A binder for this site on a HAD family hydrolase from the Bacteroidota/Chlorobiota group has to cover a hydrophobic patch, where a helix lies against strands, while accommodating the charged side chains around its rim. Every structure and outcome here is predicted, and none rests on a binding measurement.

Target sequence: MIEFEVPGLRKFQLKNLVLDYNGTIAFDGELIPGVEKLLSELSKQLKIYIVTADTFNKVKDFQNLIEAEVHILPPEDQIKLKADFVEILGQDSTVVIGNGANDSKMLKVSALGIAVIGKEGASSKTLQNADIVCNSIEDALNLLLNPKLIIATLRQ

Starting minibinder, 93 residues: SSESAREAIERFRRLLRRSENGDISASRFLFLFTFILSLFKDEDEGFKDAFERLEKEEEKLKEAVGKDDEETLKKFRERAKKLLKEIEEKAAS

Predicted structure:
């Protein structure tokens, strides 16, 4: 669990990390360099979930590198399905990182929504629903490893 | 028998109502129902039993979703109600 308090906002008790694959932790089908190490460190404190519309083969190699649960989404209405996933998991204890339009509701319903611009850019809808916007997935994951940065950014 | 199992049972009831009302598709219902079972299978014997029985049907259910077989999916919803009652009975004992 990652625990911290943001003055003027709330106390956070994060137990779960939910990630999209393509455009968030992967680029052009390949895991972005450095992500494996950061997720391995985070897995000591958070349960990690990958939610994706993609097939098993690309994500399967990732499961051998770190401890994470992979969930392949059915093809319809993924925006709402991702939000339902977070709500069932426990929205008050879940941090979400994403970039695409289909992540927009998932970020909004989470305790902490982080949008990543990255090489593929980010949906404006997802940026609007995020609590924090990062230039890279590395920066986003490092915020979770260094909660003082989250406190500095969100304090009111 | 635990607070987390009670919360999961209530989520199942809401999910079943949404599916019966046509508010969610059969594929979404199957995905979310399976996900809830998998969350509690290591903590509750009733959930473990239900999850293992669902795994045996997984190929049939995926095929029924792909073919839009409403009769098979209706039978699955009735089975999910039965599984939920069995989980509730174990939690109450």
């Amino acid at each position: 669990m990652i625990e911290f308090e943001v003055p003027g906002l709330r106390k956070f008790q994060l137990k779960n990390l939910v990630l999209d694959y393509n455009g968030t932790i992967a680029f052009d089908g390949e895991l972005i360099p450095g992500v494996e190490k950061l997720l391995s460190e985070l897995s000591k404190q958070l349960k990690i979930y990958i939610v994706t519309a993609d097939t098993f083969n690309k994500v399967k190699d990732f499961q051998n590198l770190i401890e994470a649960e992979v969930h392949i989404l059915p093809p319809e209405d993924q925006i709402k399905l991702k939000a339902d996933f977070v709500e069932i998991l426990g929205q008050d204890s879940t941090v979400v990182i994403g970039n695409g339009a289909n992540d927009s509701k998932m970020l909004k319903v989470s305790a902490l929504g982080i949008a990543v611009i990255g090489k593929e850019g980010a949906s404006s809808k997802t940026l609007q629903n995020a609590d924090i916007v990062c230039n890279s997935i590395e920066d986003a994951l490092n915020l979770l490893l260094n909660p003082k940065l989250i406190i500095a950014t969100l304090r009111q | 028998s635990s607070e987390s199992a009670r919360e999961a049972i209530e989520r199942f009831r809401r999910l079943l109502r949404r599916s019966e009302n046509g508010d969610i598709s059969a594929s979404r219902f199957l995905f979310l129902f399976t996900f809830i079972l998998s969350l509690f299978k290591d903590e509750d014997e009733g959930f473990k039993d239900a999850f293992e029985r669902l795994e045996k049907e997984e190929e049939k259910l995926k095929e029924a979703v792909g073919k839009d077989d409403e009769e098979t999916l209706k039978k699955f919803r009735e089975r999910a109600k039965k599984l939920l009652k069995e989980i509730e009975e174990k939690a109450a004992s």

The target helix presents L81, F85, I88 and L89 beside strand residues Y49 and H71, with E76, D77, K80 and D84 at the edge. Binder helix 2 lays F31, L32, F35, I36 and L39 across this patch, while the binder's R18 and R28 form salt bridges at the rim. Each variant is compared with the parent sequence, the best design up to that point.

With F31I and L39M, both in helix 2, computed binding goes down sharply. In the parent, F31 lies against the target's H71, L73, P74, L81 and F85, and L39 against I88 and L89. The variant has no reliable docked arrangement; branched isoleucine may replace the flat ring poorly, but either edit could be responsible.

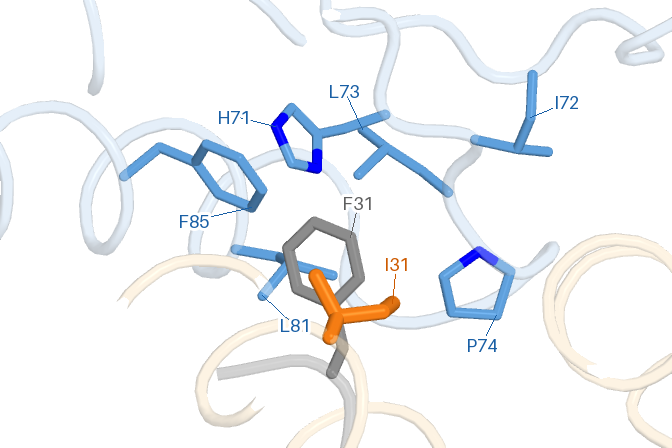
F31I, with the old side chain gray, the new one orange, and target residues including H71, L81 and F85 blue. Dashes in these pictures mark polar contacts in a single prediction; the text counts only contacts that most of the models share.

Pairing F31M with F35Y also sends computed binding far down. Binder F35 normally meets the target's Y49, H71, F85, I88 and L89, largely nonpolar surroundings in which a hydroxyl could be costly to bury. The modelled complex is too uncertain to separate that from the loss of the F31 ring.

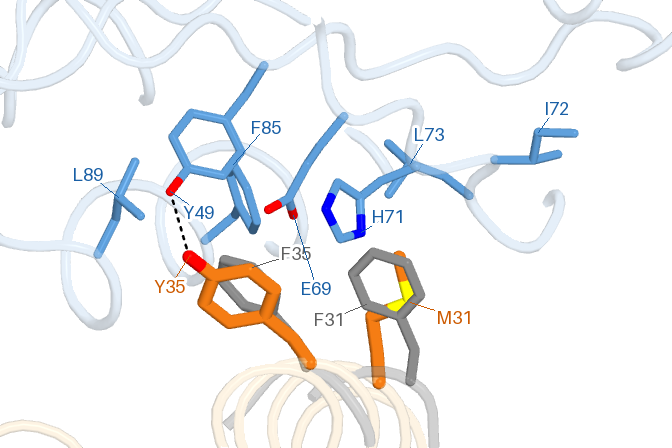
F35Y and F31M with target residues including Y49, H71 and F85.

S27T and L32V, in helix 2, bring computed binding down. Position 27 trades a hydrogen bond to target E76 for contact with P74. Binder L32 spans the target's L81, D84 and I88, whereas the shorter valine reaches only I88, so both edits give something up.

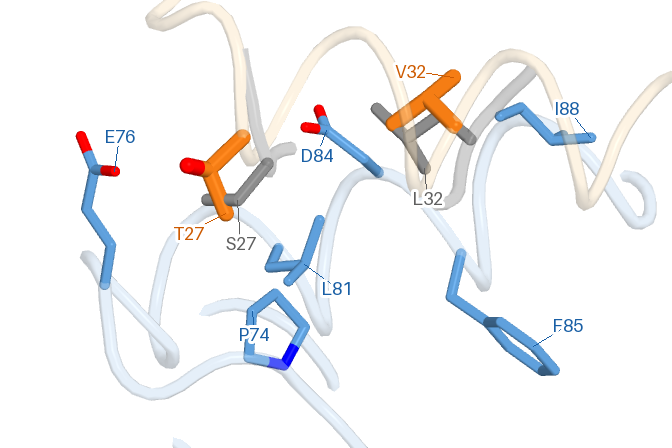
L32V and S27T near target P74, E76, L81, D84 and I88.

With S2K, in the binder's N-terminal loop, computed binding goes up greatly, and this becomes the parent sequence. Neither serine nor lysine makes a lasting contact with the target, so the interface does not explain the gain.

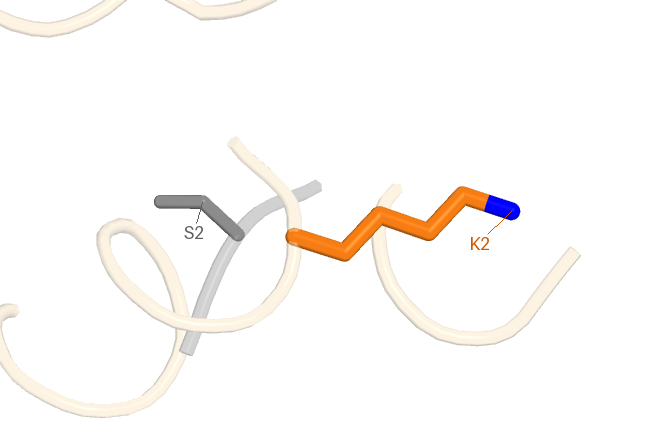
S2K, with no target residue near enough to draw.

Computed binding goes down steeply for R28N with L32W. Asparagine loses the arginine's salt bridge to target D77 and only grazes the surface. Tryptophan adds target F85 to the leucine's contacts, but in binder helix 1, R11 loses its hydrogen bond to the I88 backbone and R18 its salt bridge to D84. The bulky ring may shift the binder, and new contacts elsewhere apparently do not compensate.

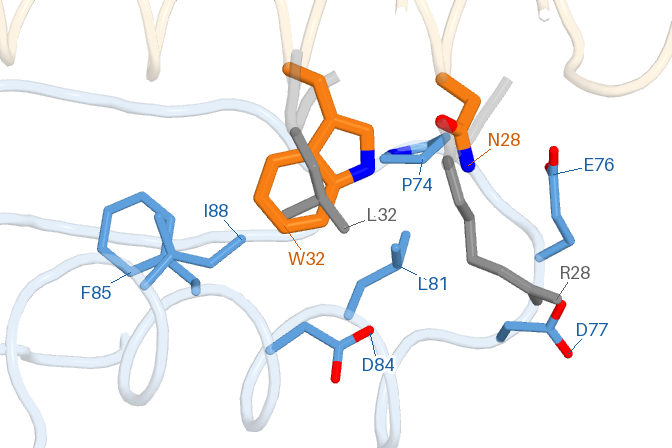
L32W and R28N with target residues including D77, L81, D84 and F85.

F31M together with F35H takes computed binding a long way down. Both phenylalanines that cover target H71 and F85 are replaced, one by a flexible chain and one by a smaller, polar ring. That plausibly weakens the hydrophobic core, though the binder cannot be placed reliably.

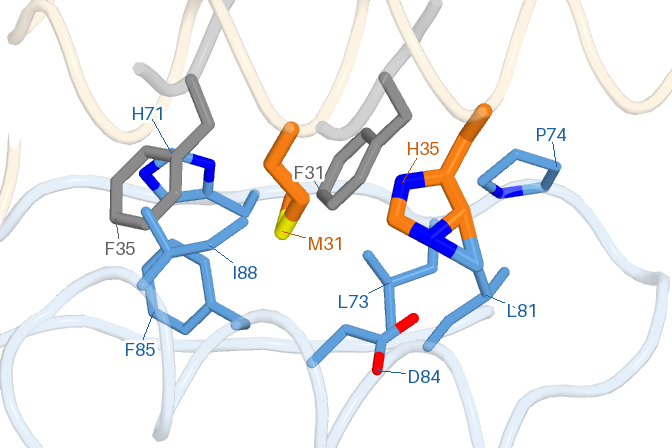
F31M and F35H near target H71, L81, F85 and I88.

D42E lengthens an acid late in helix 2 by one methylene, and computed binding goes down markedly. Neither side chain holds a steady contact with the target. Binder R11 loses its hydrogen bond to the I88 backbone and R28 gains contact with target K80, but the link to this edit is unclear.

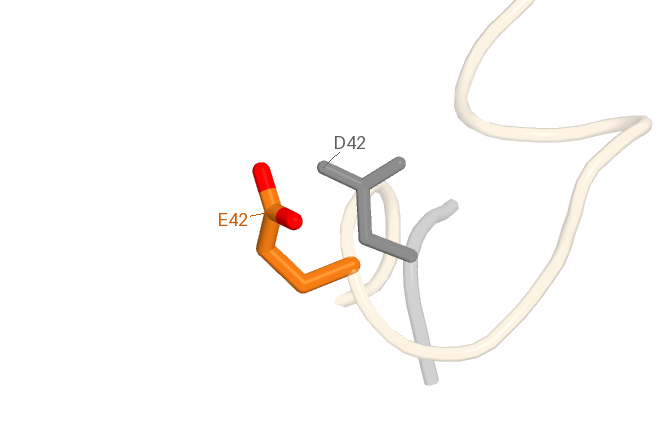
D42E, with no target residue within drawing distance.

L32Q alone drives computed binding far down. Glutamine still touches target L81 and I88 and hydrogen-bonds to D84, but the salt bridge between D84 and binder R18 disappears. An amide in this greasy spot seems a poor exchange for leucine and that ion pair.

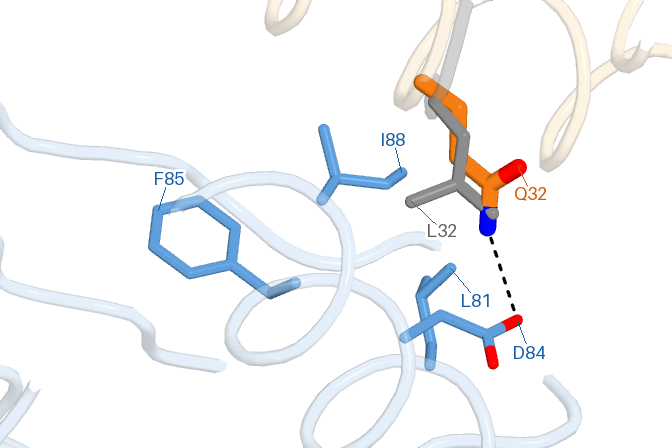
L32Q among target L81, D84, F85 and I88.

For R28Q with F35P, computed binding goes up, and both edits are carried forward. Glutamine replaces the salt bridge to target D77 with a hydrogen bond to the E76 backbone, staying against L81. Proline keeps the target's F85, I88 and L89 but gives up Y49 and H71. Meanwhile, binder F31 gains target V51 and I72, and T34 hydrogen-bonds to H71, although S27 loses its bond to E76. Proline usually strains a helix, yet its small ring may let this one settle closer to the strands. Neither edit can be credited alone.

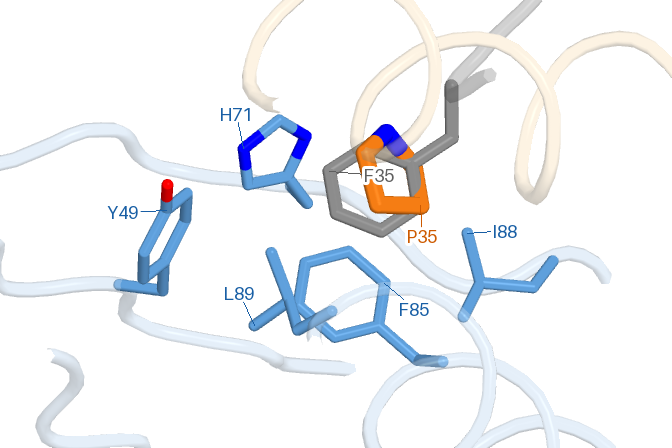
F35P with target Y49, H71, F85, I88 and L89.

On this new parent sequence, I36A with D42E moves computed binding down. Alanine scarcely reaches target I88, which the isoleucine covers. Binder D42 now has a salt bridge to target K47, and glutamate fails to keep it. The binder's T34 bond to H71 and S38 contact with Y49 also go, suggesting a looser fit along helix 2.

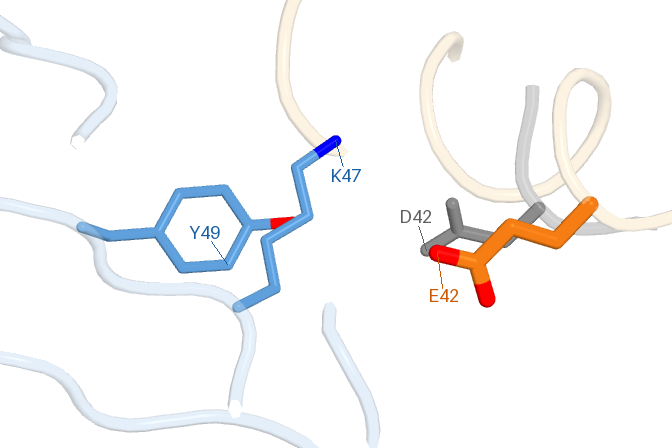
D42E beside target K47 and Y49.

V65I in binder helix 3 and R79A in helix 4 leave computed binding essentially unchanged and are not kept. Neither position engages the target steadily, before or after, which fits the result.

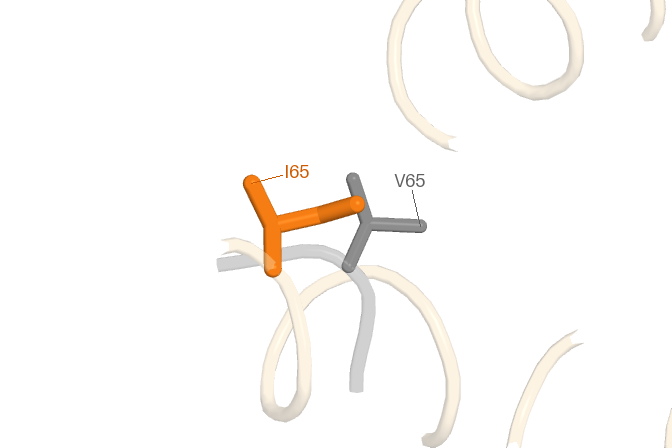
V65I, with no target residue close enough to show.

Computed binding goes down when I36V is combined with L39I. Valine, one carbon shorter, only brushes target I88, while position 39 retains I88 and L89. Thinner cover over I88 or the altered branching at 39 could account for the drop.

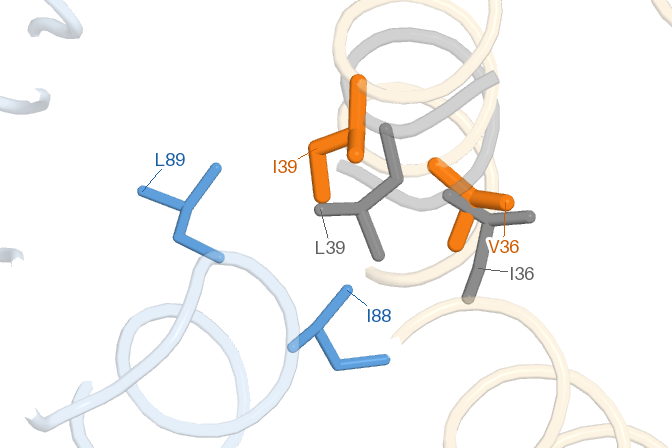
L39I and I36V next to target I88 and L89.

L32Q, retried on the current parent sequence, again sends computed binding down heavily. The leucine here contacts target F85 as well as L81, D84 and I88, and with glutamine no dependable complex emerges. The same result in two backgrounds suggests that this position needs a nonpolar side chain.

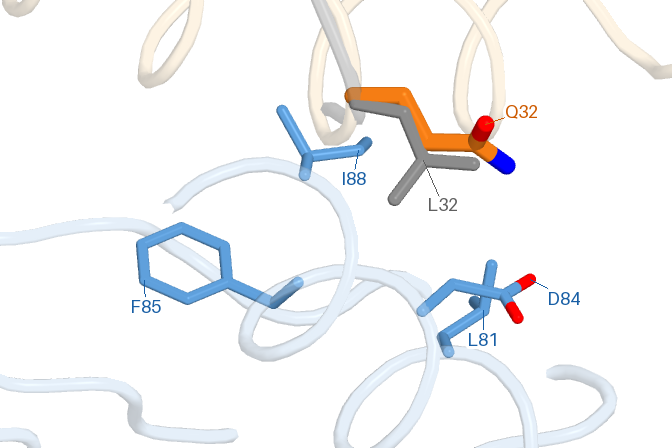
L32Q with target L81, D84, F85 and I88.

With F31W and L32M, computed binding goes down by a wide margin. Binder F31 sits among the target's V51, H71, I72, L73, P74, L81 and F85, with L32 alongside. Tryptophan may be too large and methionine too flexible, but the variant's placement is too doubtful to tell.

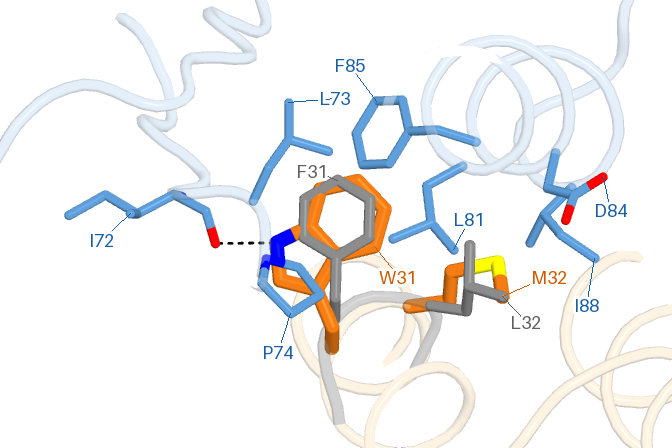
F31W and L32M with target residues including L73, L81, F85 and I88.

I36V with D42R holds computed binding about level, so the parent sequence stays. Valine again loses most of its contact with target I88. Arginine gives up the K47 salt bridge but hydrogen-bonds to target N16 and the L89 backbone. Those bonds may offset a cost from valine, or both edits may be nearly neutral.

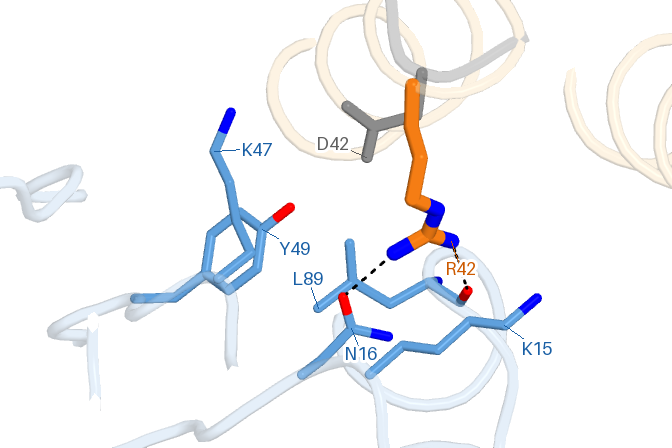
D42R with target residues including N16, K47 and L89.

F31M and P35T push computed binding far down, leaving no trustworthy model of the complex. The edits remove the ring lodged between the target's strands and helix and put a polar group where proline meets F85, I88 and L89. Either could disturb the packing.

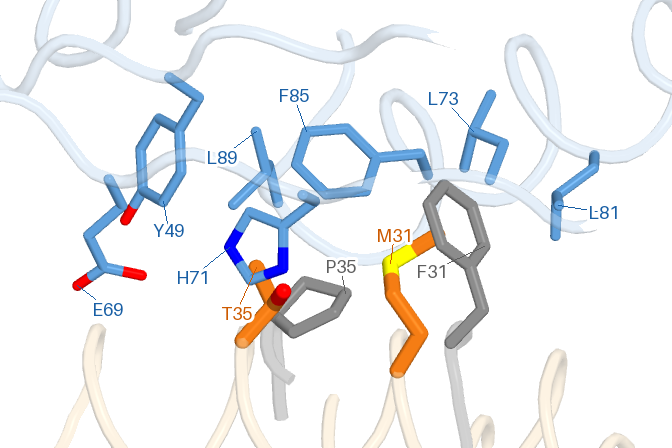
F31M and P35T near target Y49, H71, L81 and F85.

Computed binding goes up with D23E and T34K, and both are kept. Position 23, in a binder loop, has no persistent target contact in either form. In helix 2, lysine loses threonine's hydrogen bond to target H71 but still rests against that residue. Lysine generally suits a helix better than threonine, though the contacts neither explain the gain nor assign it to one edit.

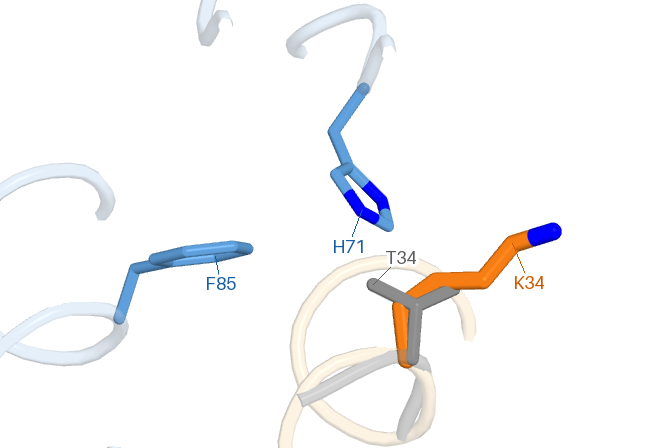
T34K beside target H71 and F85.

The best design overall carries S2K, D23E, R28Q, T34K and F35P. Its computed binding is far above that of the start, and its interface is modelled with confidence.

Final sequence: SKESAREAIERFRRLLRRSENGEISASQFLFLFKPILSLFKDEDEGFKDAFERLEKEEEKLKEAVGKDDEETLKKFRERAKKLLKEIEEKAAS

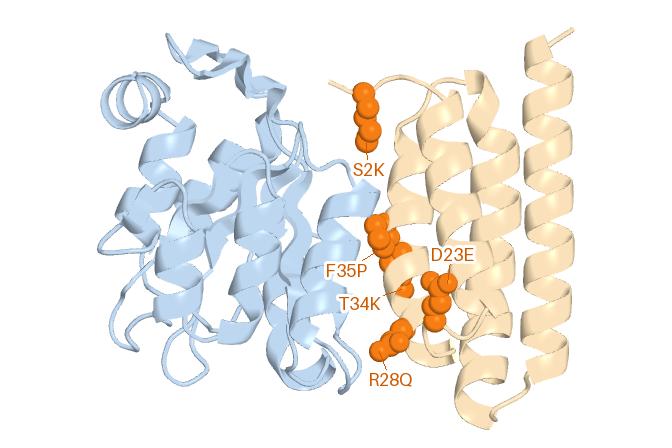
The final complex, with the target pale blue, the binder pale orange and the side chains that differ from the start as orange spheres.

For this target, the predictions favor a closely fitted hydrophobic stripe on binder helix 2: phenylalanine at 31 between the target's strands and helix, leucine at 32 against L81, F85 and I88, and isoleucine at 36 and leucine at 39 over I88. The case for L32 is the most direct, since F31 is only ever replaced alongside another edit. Position 35 can be small and nonpolar, as proline is when paired with glutamine at 28.

Around that stripe, the favored design has polar links from binder R11 to the I88 and L89 backbone, R18 to D84, Q28 to the E76 backbone, S38 to E69 and D42 to K47. It also has K34 against target H71 and keeps K2, whose benefit is unexplained. The predictions argue against replacing F31, making 32 polar or changing its size, cutting 36 back to alanine, or using glutamate at 42.